The target was the macrophage migration inhibitory factor homolog of Wuchereria bancrofti.

Target sequence: PYFTIDTNKPQDSISSAFLKKAPNVVPKALGKPESYVSIHVNGGQPMVFGGSEDPCPVCVLKSIGCVGPKVNNSHAEKLYKLLADELKIPKNRCYIESVDIEASSMAFNGSTFG

Starting binder sequence: SAKRRLQRIFRRLLRRYVRDLRRARRRYRRAVRRGDGTKDELTDRFYDAMDAIHKKYAAISERKAAGIDATALLVRHLYALDQAFSAIGPD

Predicted structure:
């Protein structure tokens, strides 16, 4: 799985605790192993939401399976808690997009998974 | 050939992996029946155990493929481990 955060919060405000916890929390939410989980936080980006420059991150969760309409709300609940606890990000100013990726569309180590 | 032997090794590793994952799930199910913790605590412990098993088999698989020109076989095998992990949930 791949979890990306683009945020207007400064890069230096992204705690090391978050980078230590996210690789455990994200795969557990999905029911996937911790191996090959990629976490990326891109801070200091020019962003607005609702006409305001107050903190307004955008997150994308990409996974080969284990996402979909029956489970996405459960995942979001756990991810919003992680973001609030570790990065102080308000959930009402943050989108989390879940993307189901075909195995043939994801390459690793020189080959696709499909 | 080296690739054919690796395929046989990978099939054996996958069978053992599934067996070990199912064993971890049985331990989890027993703990739930006994009330040995909250559901959240037991589920967290379950996934920690599952992840330890995954790390073991991924490492073995990578070592077995080392020095063999079989990237696609390795990646497909790692995906098979991932699929089995996902299929063997706490429910």

All structures and outcomes described here were predicted by computation, and none was measured in an experiment.

## Variant 1: F85D

In helix 3 of the starting design, which served as the first parent, F85 lay against target G31, K32 and P33. Changing it to aspartate was predicted to impair binding severely. The binder could no longer be placed reliably on the target. A short, charged side chain probably could not replace the broad nonpolar face that the ring presented to this loop.

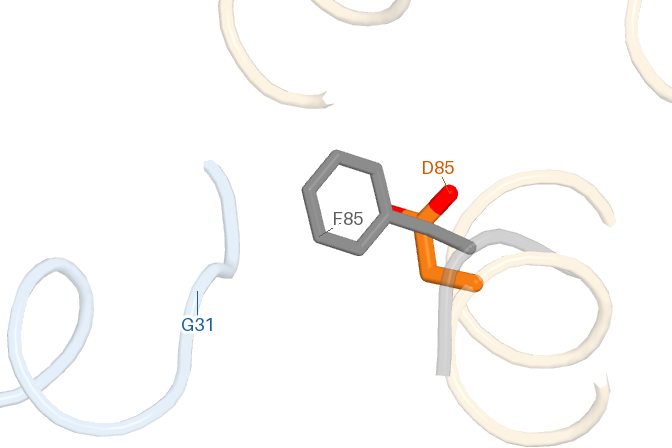
F85D near target G31, with the old side chain in gray, the new one in orange and the target in blue. Each close-up shows one of several predicted models, with close polar atoms joined by dashes; the text goes by what most predictions agree on, which may be fewer bonds.

## Variant 2: D51R

Arginine replaced D51 in binder helix 2, which hydrogen-bonded to the backbone of target E34 while sitting near its like-charged side chain. Predicted binding was greatly reduced. R51 formed a salt bridge with E34, but the backbone bond disappeared, as did the contacts of binder Y47 and D48 with target K28. A short side chain able to reach the backbone seemed to matter more than complementary charge.

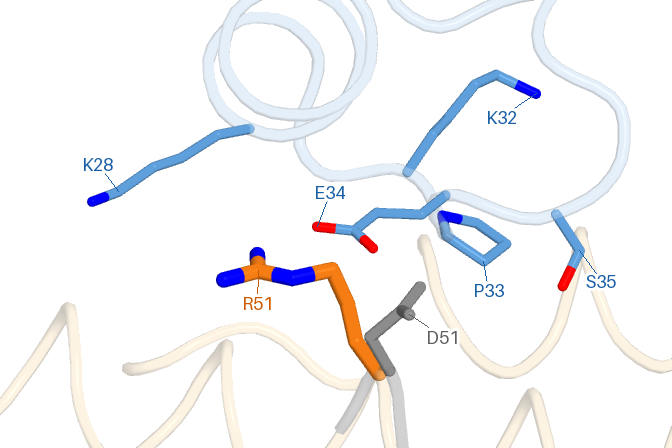
D51R with target K28, K32, P33, E34 and S35.

## Variant 3: D48E, A72H, V75L, F85D

Binder D48, in helix 2, formed a salt bridge with target K28 and lay near E34. In helix 3, A72 grazed target S111, V75 rested on S111 and F113, and F85 covered G31 to P33. The variant was predicted to bind far more weakly than the parent and had no dependable pose. F85D alone had done the same, so the other edits could not be judged.

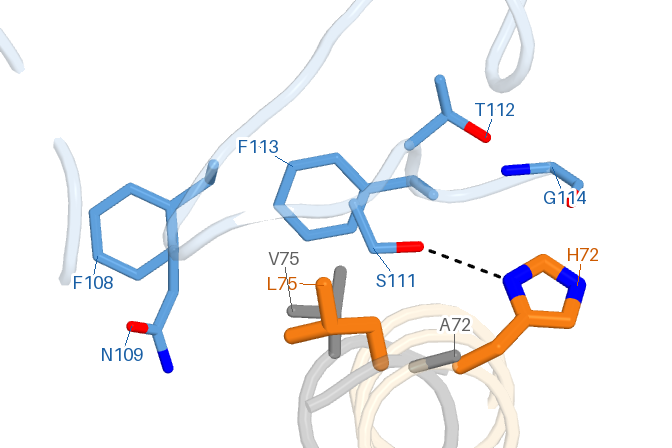
V75L and A72H with target F108, S111, F113 and G114.

## Variant 4: D51Y, L74T

Tyrosine replaced binder D51, the partner of the target E34 backbone, and threonine replaced L74 in helix 3, which only brushed target N109. The pair underperformed the parent in silico by a wide margin. Y51 lay against target K28, P33 and E34 and bonded to the backbone of K28 instead. Losing the E34 backbone bond was again a plausible cause, although L74T may have contributed.

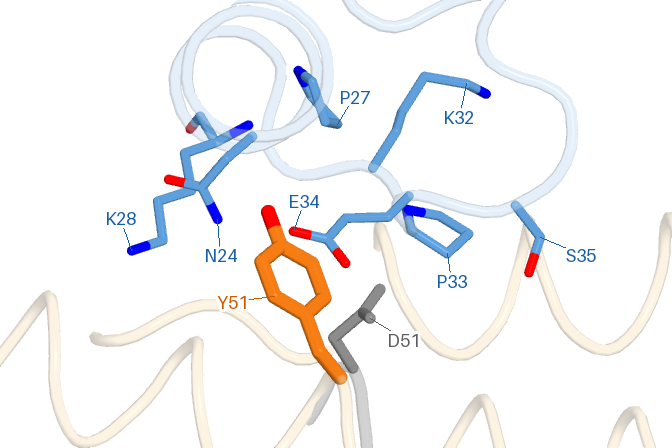
D51Y with target K28, P33, E34 and their neighbors.

## Variant 5: D44L, D51N

Two acids in binder helix 2 were neutralized: D44, which paired with target K28, and D51, which bonded to target E34. Predicted binding was essentially unchanged, and the parent was kept. N51 preserved the backbone bond without the like charge, and binder Y47 gained bonds to the backbone of target K28 and K32. However, L44 scarcely reached K28, and binder D48 also lost its salt bridge there. Gains and losses may have canceled.

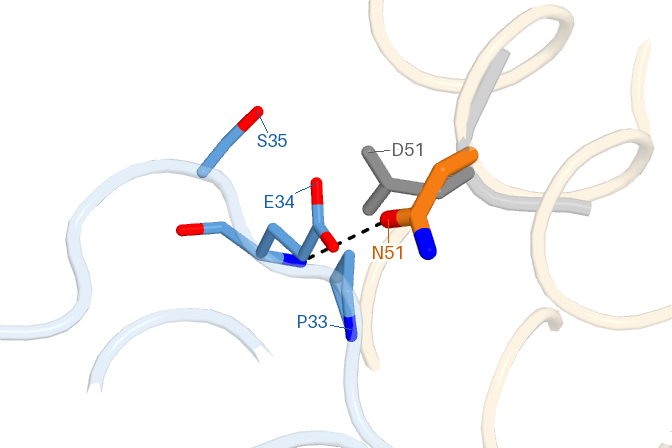
D51N with target P33, E34 and S35.

## Variant 6: Y47E, E62I, D82Y, F85M

In binder helix 2, Y47 leaned on target K28 and G31, and E62 hydrogen-bonded to target Y36. In helix 3, D82 formed a salt bridge with target K32, beside the contact made by F85. Together the edits were predicted to impair binding greatly. No reliable complex emerged. Removing both aromatic rings from around target G31 was a likely cause, but no edit was isolated.

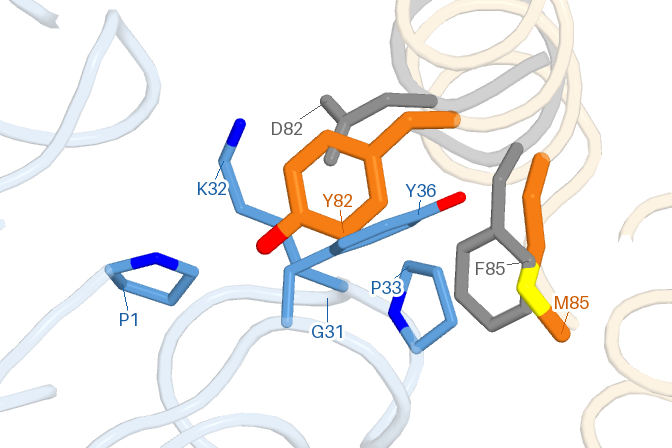
D82Y and F85M with target G31, K32, P33 and Y36.

## Variant 7: Y79V

Y79 in binder helix 3, which spanned target I64, A103 and F113, was shortened to valine. This variant was predicted to bind more weakly. V79 reached only F113, and binder T71 lost its contact with target G110. The nonpolar patch apparently needed a side chain large enough to cover it, since hydrophobic character alone did not suffice.

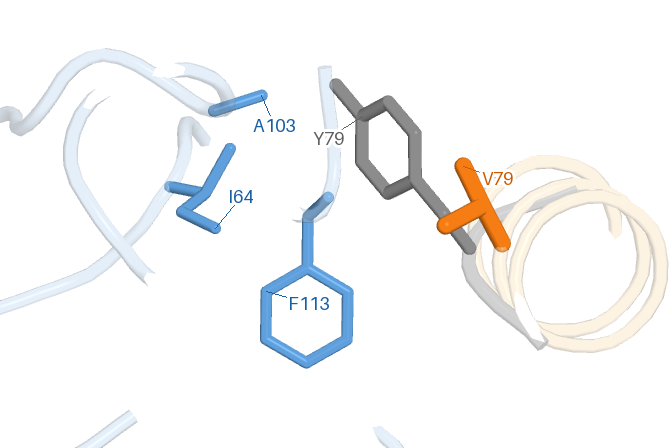
Y79V with target I64, A103 and F113.

## Variant 8: K55L, V75K, Y79R, F85K

Leucine replaced K55 in binder helix 2, a salt-bridge partner of target E34. Basic residues replaced binder V75 and Y79, which both met target F113, and F85, which covered target G31 to P33. Predicted binding fell sharply, and the position of the binder became uncertain. Putting charges at three packing sites probably carried a heavy cost in lost hydration, though the individual effects could not be separated.

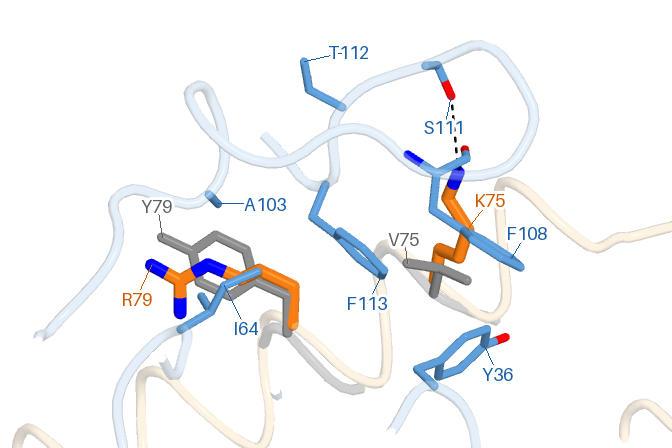
V75K and Y79R with target I64, A103, S111 and F113.

## Variant 9: D51K, H54M, V75A, Y79V

In binder helix 2, D51 and H54 contacted target E34 and P33, respectively, while V75 and Y79 in helix 3 shared target F113. The variant greatly underperformed in silico and gave no trustworthy pose. Y79V had been unfavorable alone. Trimming V75 as well may have uncovered more of the nonpolar patch, and lysine at 51 may have shared the drawbacks of arginine.

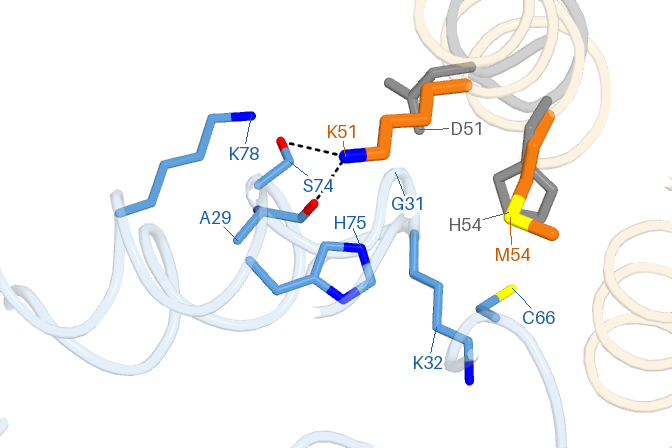
D51K and H54M with target residues including A29, G31, K32 and C66.

## Variant 10: D44I, H54M

Nonpolar residues replaced binder D44, which paired with target K28, and H54, which rested on target P33. These edits were predicted to impair binding. I44 made only glancing contact with K28, whereas M54 kept P33 and added target Y36. Binder D51 gained a salt bridge to K28, and binder K55 lost its own to target E34. The contacts did not clearly explain the result, as D44 had been removed without net cost in variant 5.

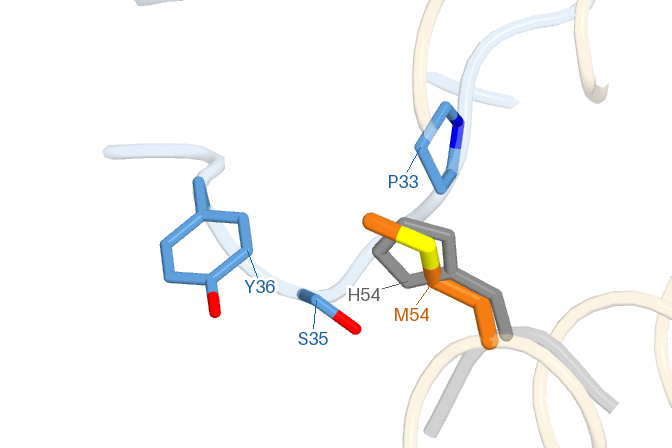
H54M with target P33, S35 and Y36.

## Variant 11: L74Y, D82S

Both edits lay in binder helix 3, where L74 skimmed target N109 and D82 formed a salt bridge with target K32. Predicted binding was slightly improved, and this variant became the parent. Y74 remained at the fringe of N109, S82 gave up the salt bridge and settled against target P33, and binder L78 gained contact with target F108. A small neutral residue at 82 may have let the helix sit more snugly, but either edit could have been responsible.

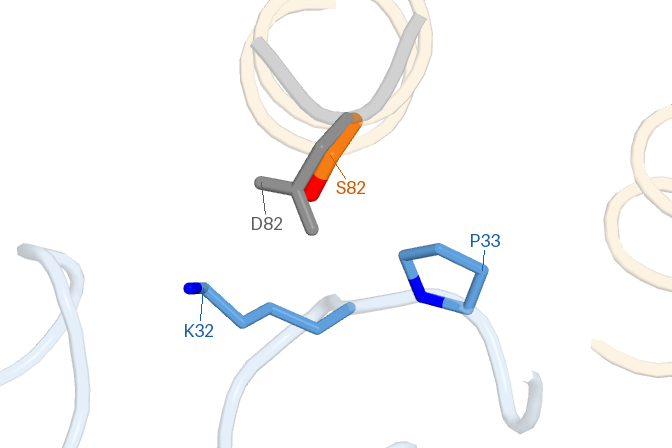
D82S with target K32 and P33.

## Variant 12: T43V, F46L, D51N, T71N

T43 and F46 in binder helix 2 had no persistent contact with the target. Binder D51 bonded to the backbone of target E34, and T71 in helix 3 lay on target G110. The variant was predicted to bind slightly more tightly, and all four edits were carried forward.

V43 and L46 stayed off the target. N51 retained the backbone bond, and N71 hydrogen-bonded to both the backbone and the side chain of target N109. Relief of repulsion near E34 and the new bonds may have outweighed the loss of the salt bridges made by binder D48 and K55, although no single edit could be credited.

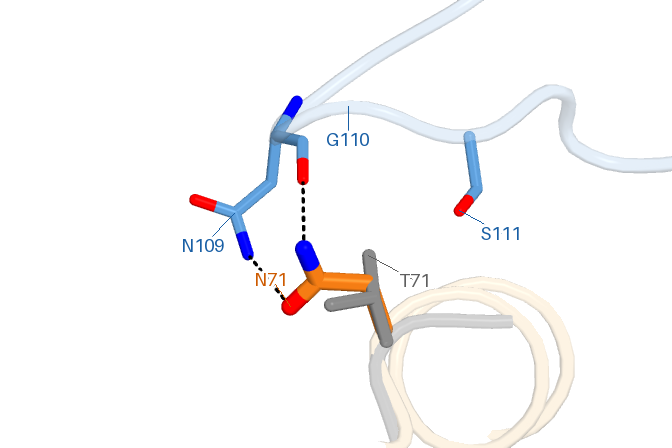
T71N with target N109, G110 and S111.

## Variant 13: F85Y

This edit added a hydroxyl to the binder ring that covered target G31, K32 and P33. The variant slightly underperformed its parent in silico. Y85 touched the same residues, while binder Y47 lost target G31, binder H54 gained target Y36, and binder D48 regained target K28. These shifts offered no clear explanation, though a polar group may have been mildly unfavorable against this loop.

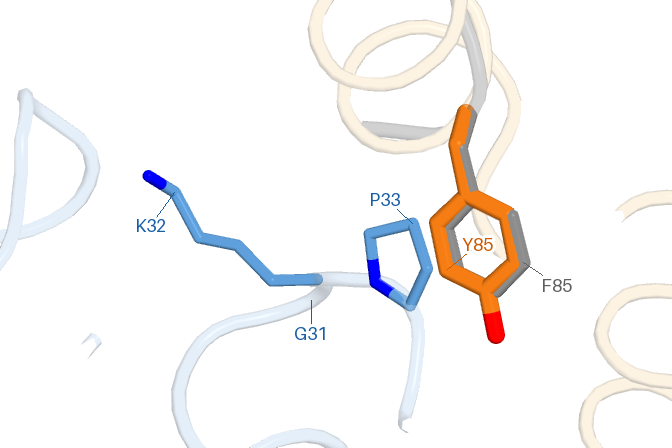
F85Y with target G31, K32 and P33.

## Variant 14: N71L, F85L

Leucines replaced binder N71, which bonded to target N109, and F85, which lay across target G31 to P33. Predicted binding was reduced. L71 could form no side-chain hydrogen bonds and only grazed target N109 to S111, and L85 no longer reached G31. Poorer coverage of that loop would fit the other results at position 85, but the edit at 71 may also have had a cost.

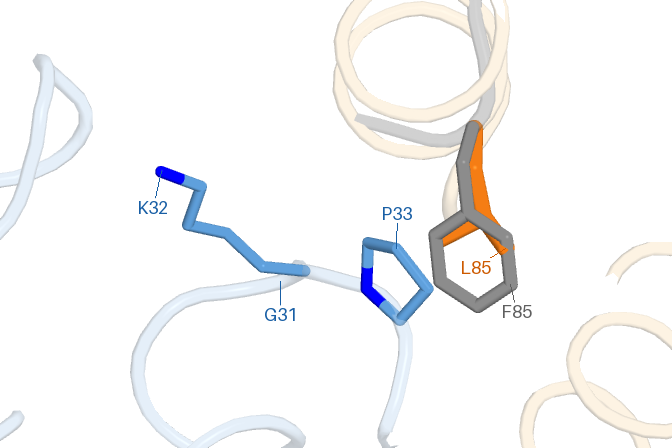
F85L with target G31, K32 and P33.

## Variant 15: N71T

Binder N71, the hydrogen-bonding partner of target N109, was returned to its original threonine. The variant performed about as well as the parent in silico, and N71 was retained. T71 traded the N109 bonds for contact with target G110, and binder D48 recovered its salt bridge to target K28. The N109 bonds thus appeared dispensable, suggesting that the small gain in variant 12 owed more to its other edits.

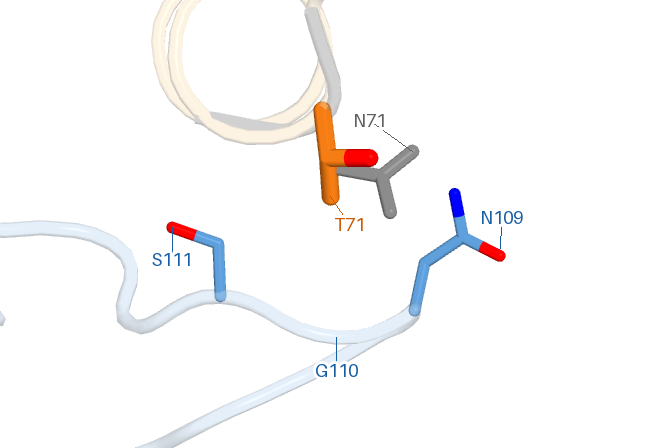
N71T with target N109, G110 and S111.

## Variant 16: H54I, A72Q

Isoleucine replaced binder H54, which sat against target P33, and glutamine replaced binder A72, at the edge of target S111. Predicted binding was about the same, and neither edit was adopted. I54 kept the P33 contact, while Q72 only brushed target S111 and G114. Packing against the proline seemed not to require histidine, and position 72 was probably too peripheral to matter much.

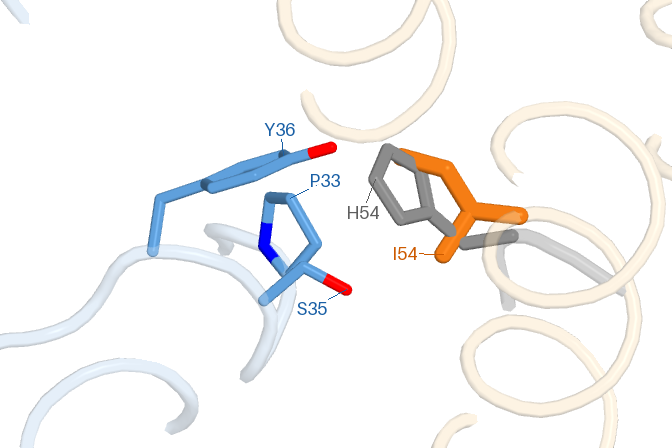
H54I with target P33, S35 and Y36.

## Variant 17: M50Q

M50 in binder helix 2, which had no sustained contact with the target, was changed to glutamine. The edit was predicted to improve binding and was kept.

Q50 likewise made no lasting contact. One helical turn away, however, binder Y47 left target G31, bonded to the backbone of target K28 and K32, and came against E34. Binder R76 lost its bond to the backbone of target G114. The benefit was probably indirect, with the polar neighbor favoring a different placement of Y47. The same Y47 bonds had appeared without net gain in variant 5, where the loss of the D44 salt bridge may have offset them.

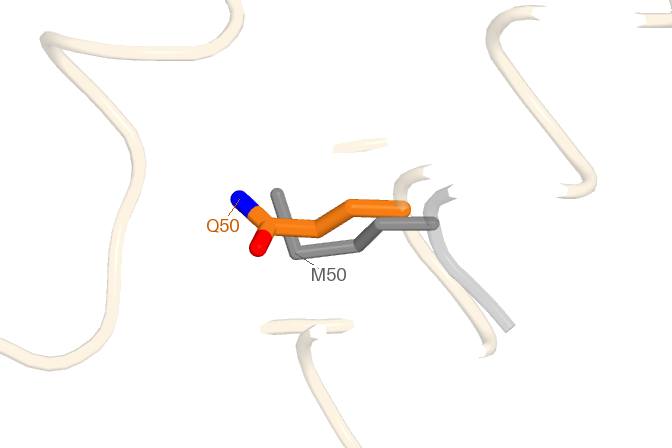
M50Q, with no target residue near enough to be drawn.

## The final design

Variant 17 was the best design overall and was predicted to bind far more tightly than the starting design. It carried T43V, F46L, M50Q, D51N, T71N, L74Y and D82S.

Final binder sequence: SAKRRLQRIFRRLLRRYVRDLRRARRRYRRAVRRGDGTKDELVDRLYDAQNAIHKKYAAISERKAAGIDANALYVRHLYALSQAFSAIGPD

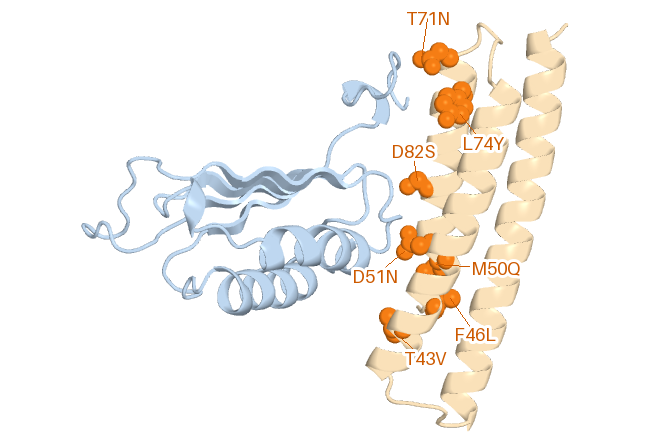
The whole final complex, with the target in pale blue, the binder in pale orange and the side chains that differ from the start as orange spheres.

## What the predictions favored

The modelled interface rested on two target surfaces. Along K28 to Y36, the predictions favored phenylalanine at binder position 85 to cover G31 to P33, and a short hydrogen-bonding residue at 51, asparagine or aspartate, to meet the E34 backbone. The best design also had Y47 bonded to the target backbone, apparently helped by glutamine at 50, and D44 paired with target K28. Binder S82 and H54 lay on target P33, with isoleucine seemingly tolerated at 54, and binder S86 bonded to the backbone of target G31.

On the surface formed by target I64, A103, F108 and F113, the predictions favored a large aromatic residue at binder position 79, accompanied by nonpolar V75 and L78. Either asparagine or threonine served at 71.

The predictions disfavored charge at 85, a small residue at 79 and long or bulky residues at 51. Variants with a nonaromatic residue at 85 or charges at 75 and 79 also fared poorly, mostly in combination with other edits. Salt bridges were an unreliable guide: D51R created one and greatly reduced predicted binding, whereas two accepted variants gave some up. Aromatic coverage and hydrogen bonds to the backbone of the K28 to E34 stretch of the target appeared more worth preserving.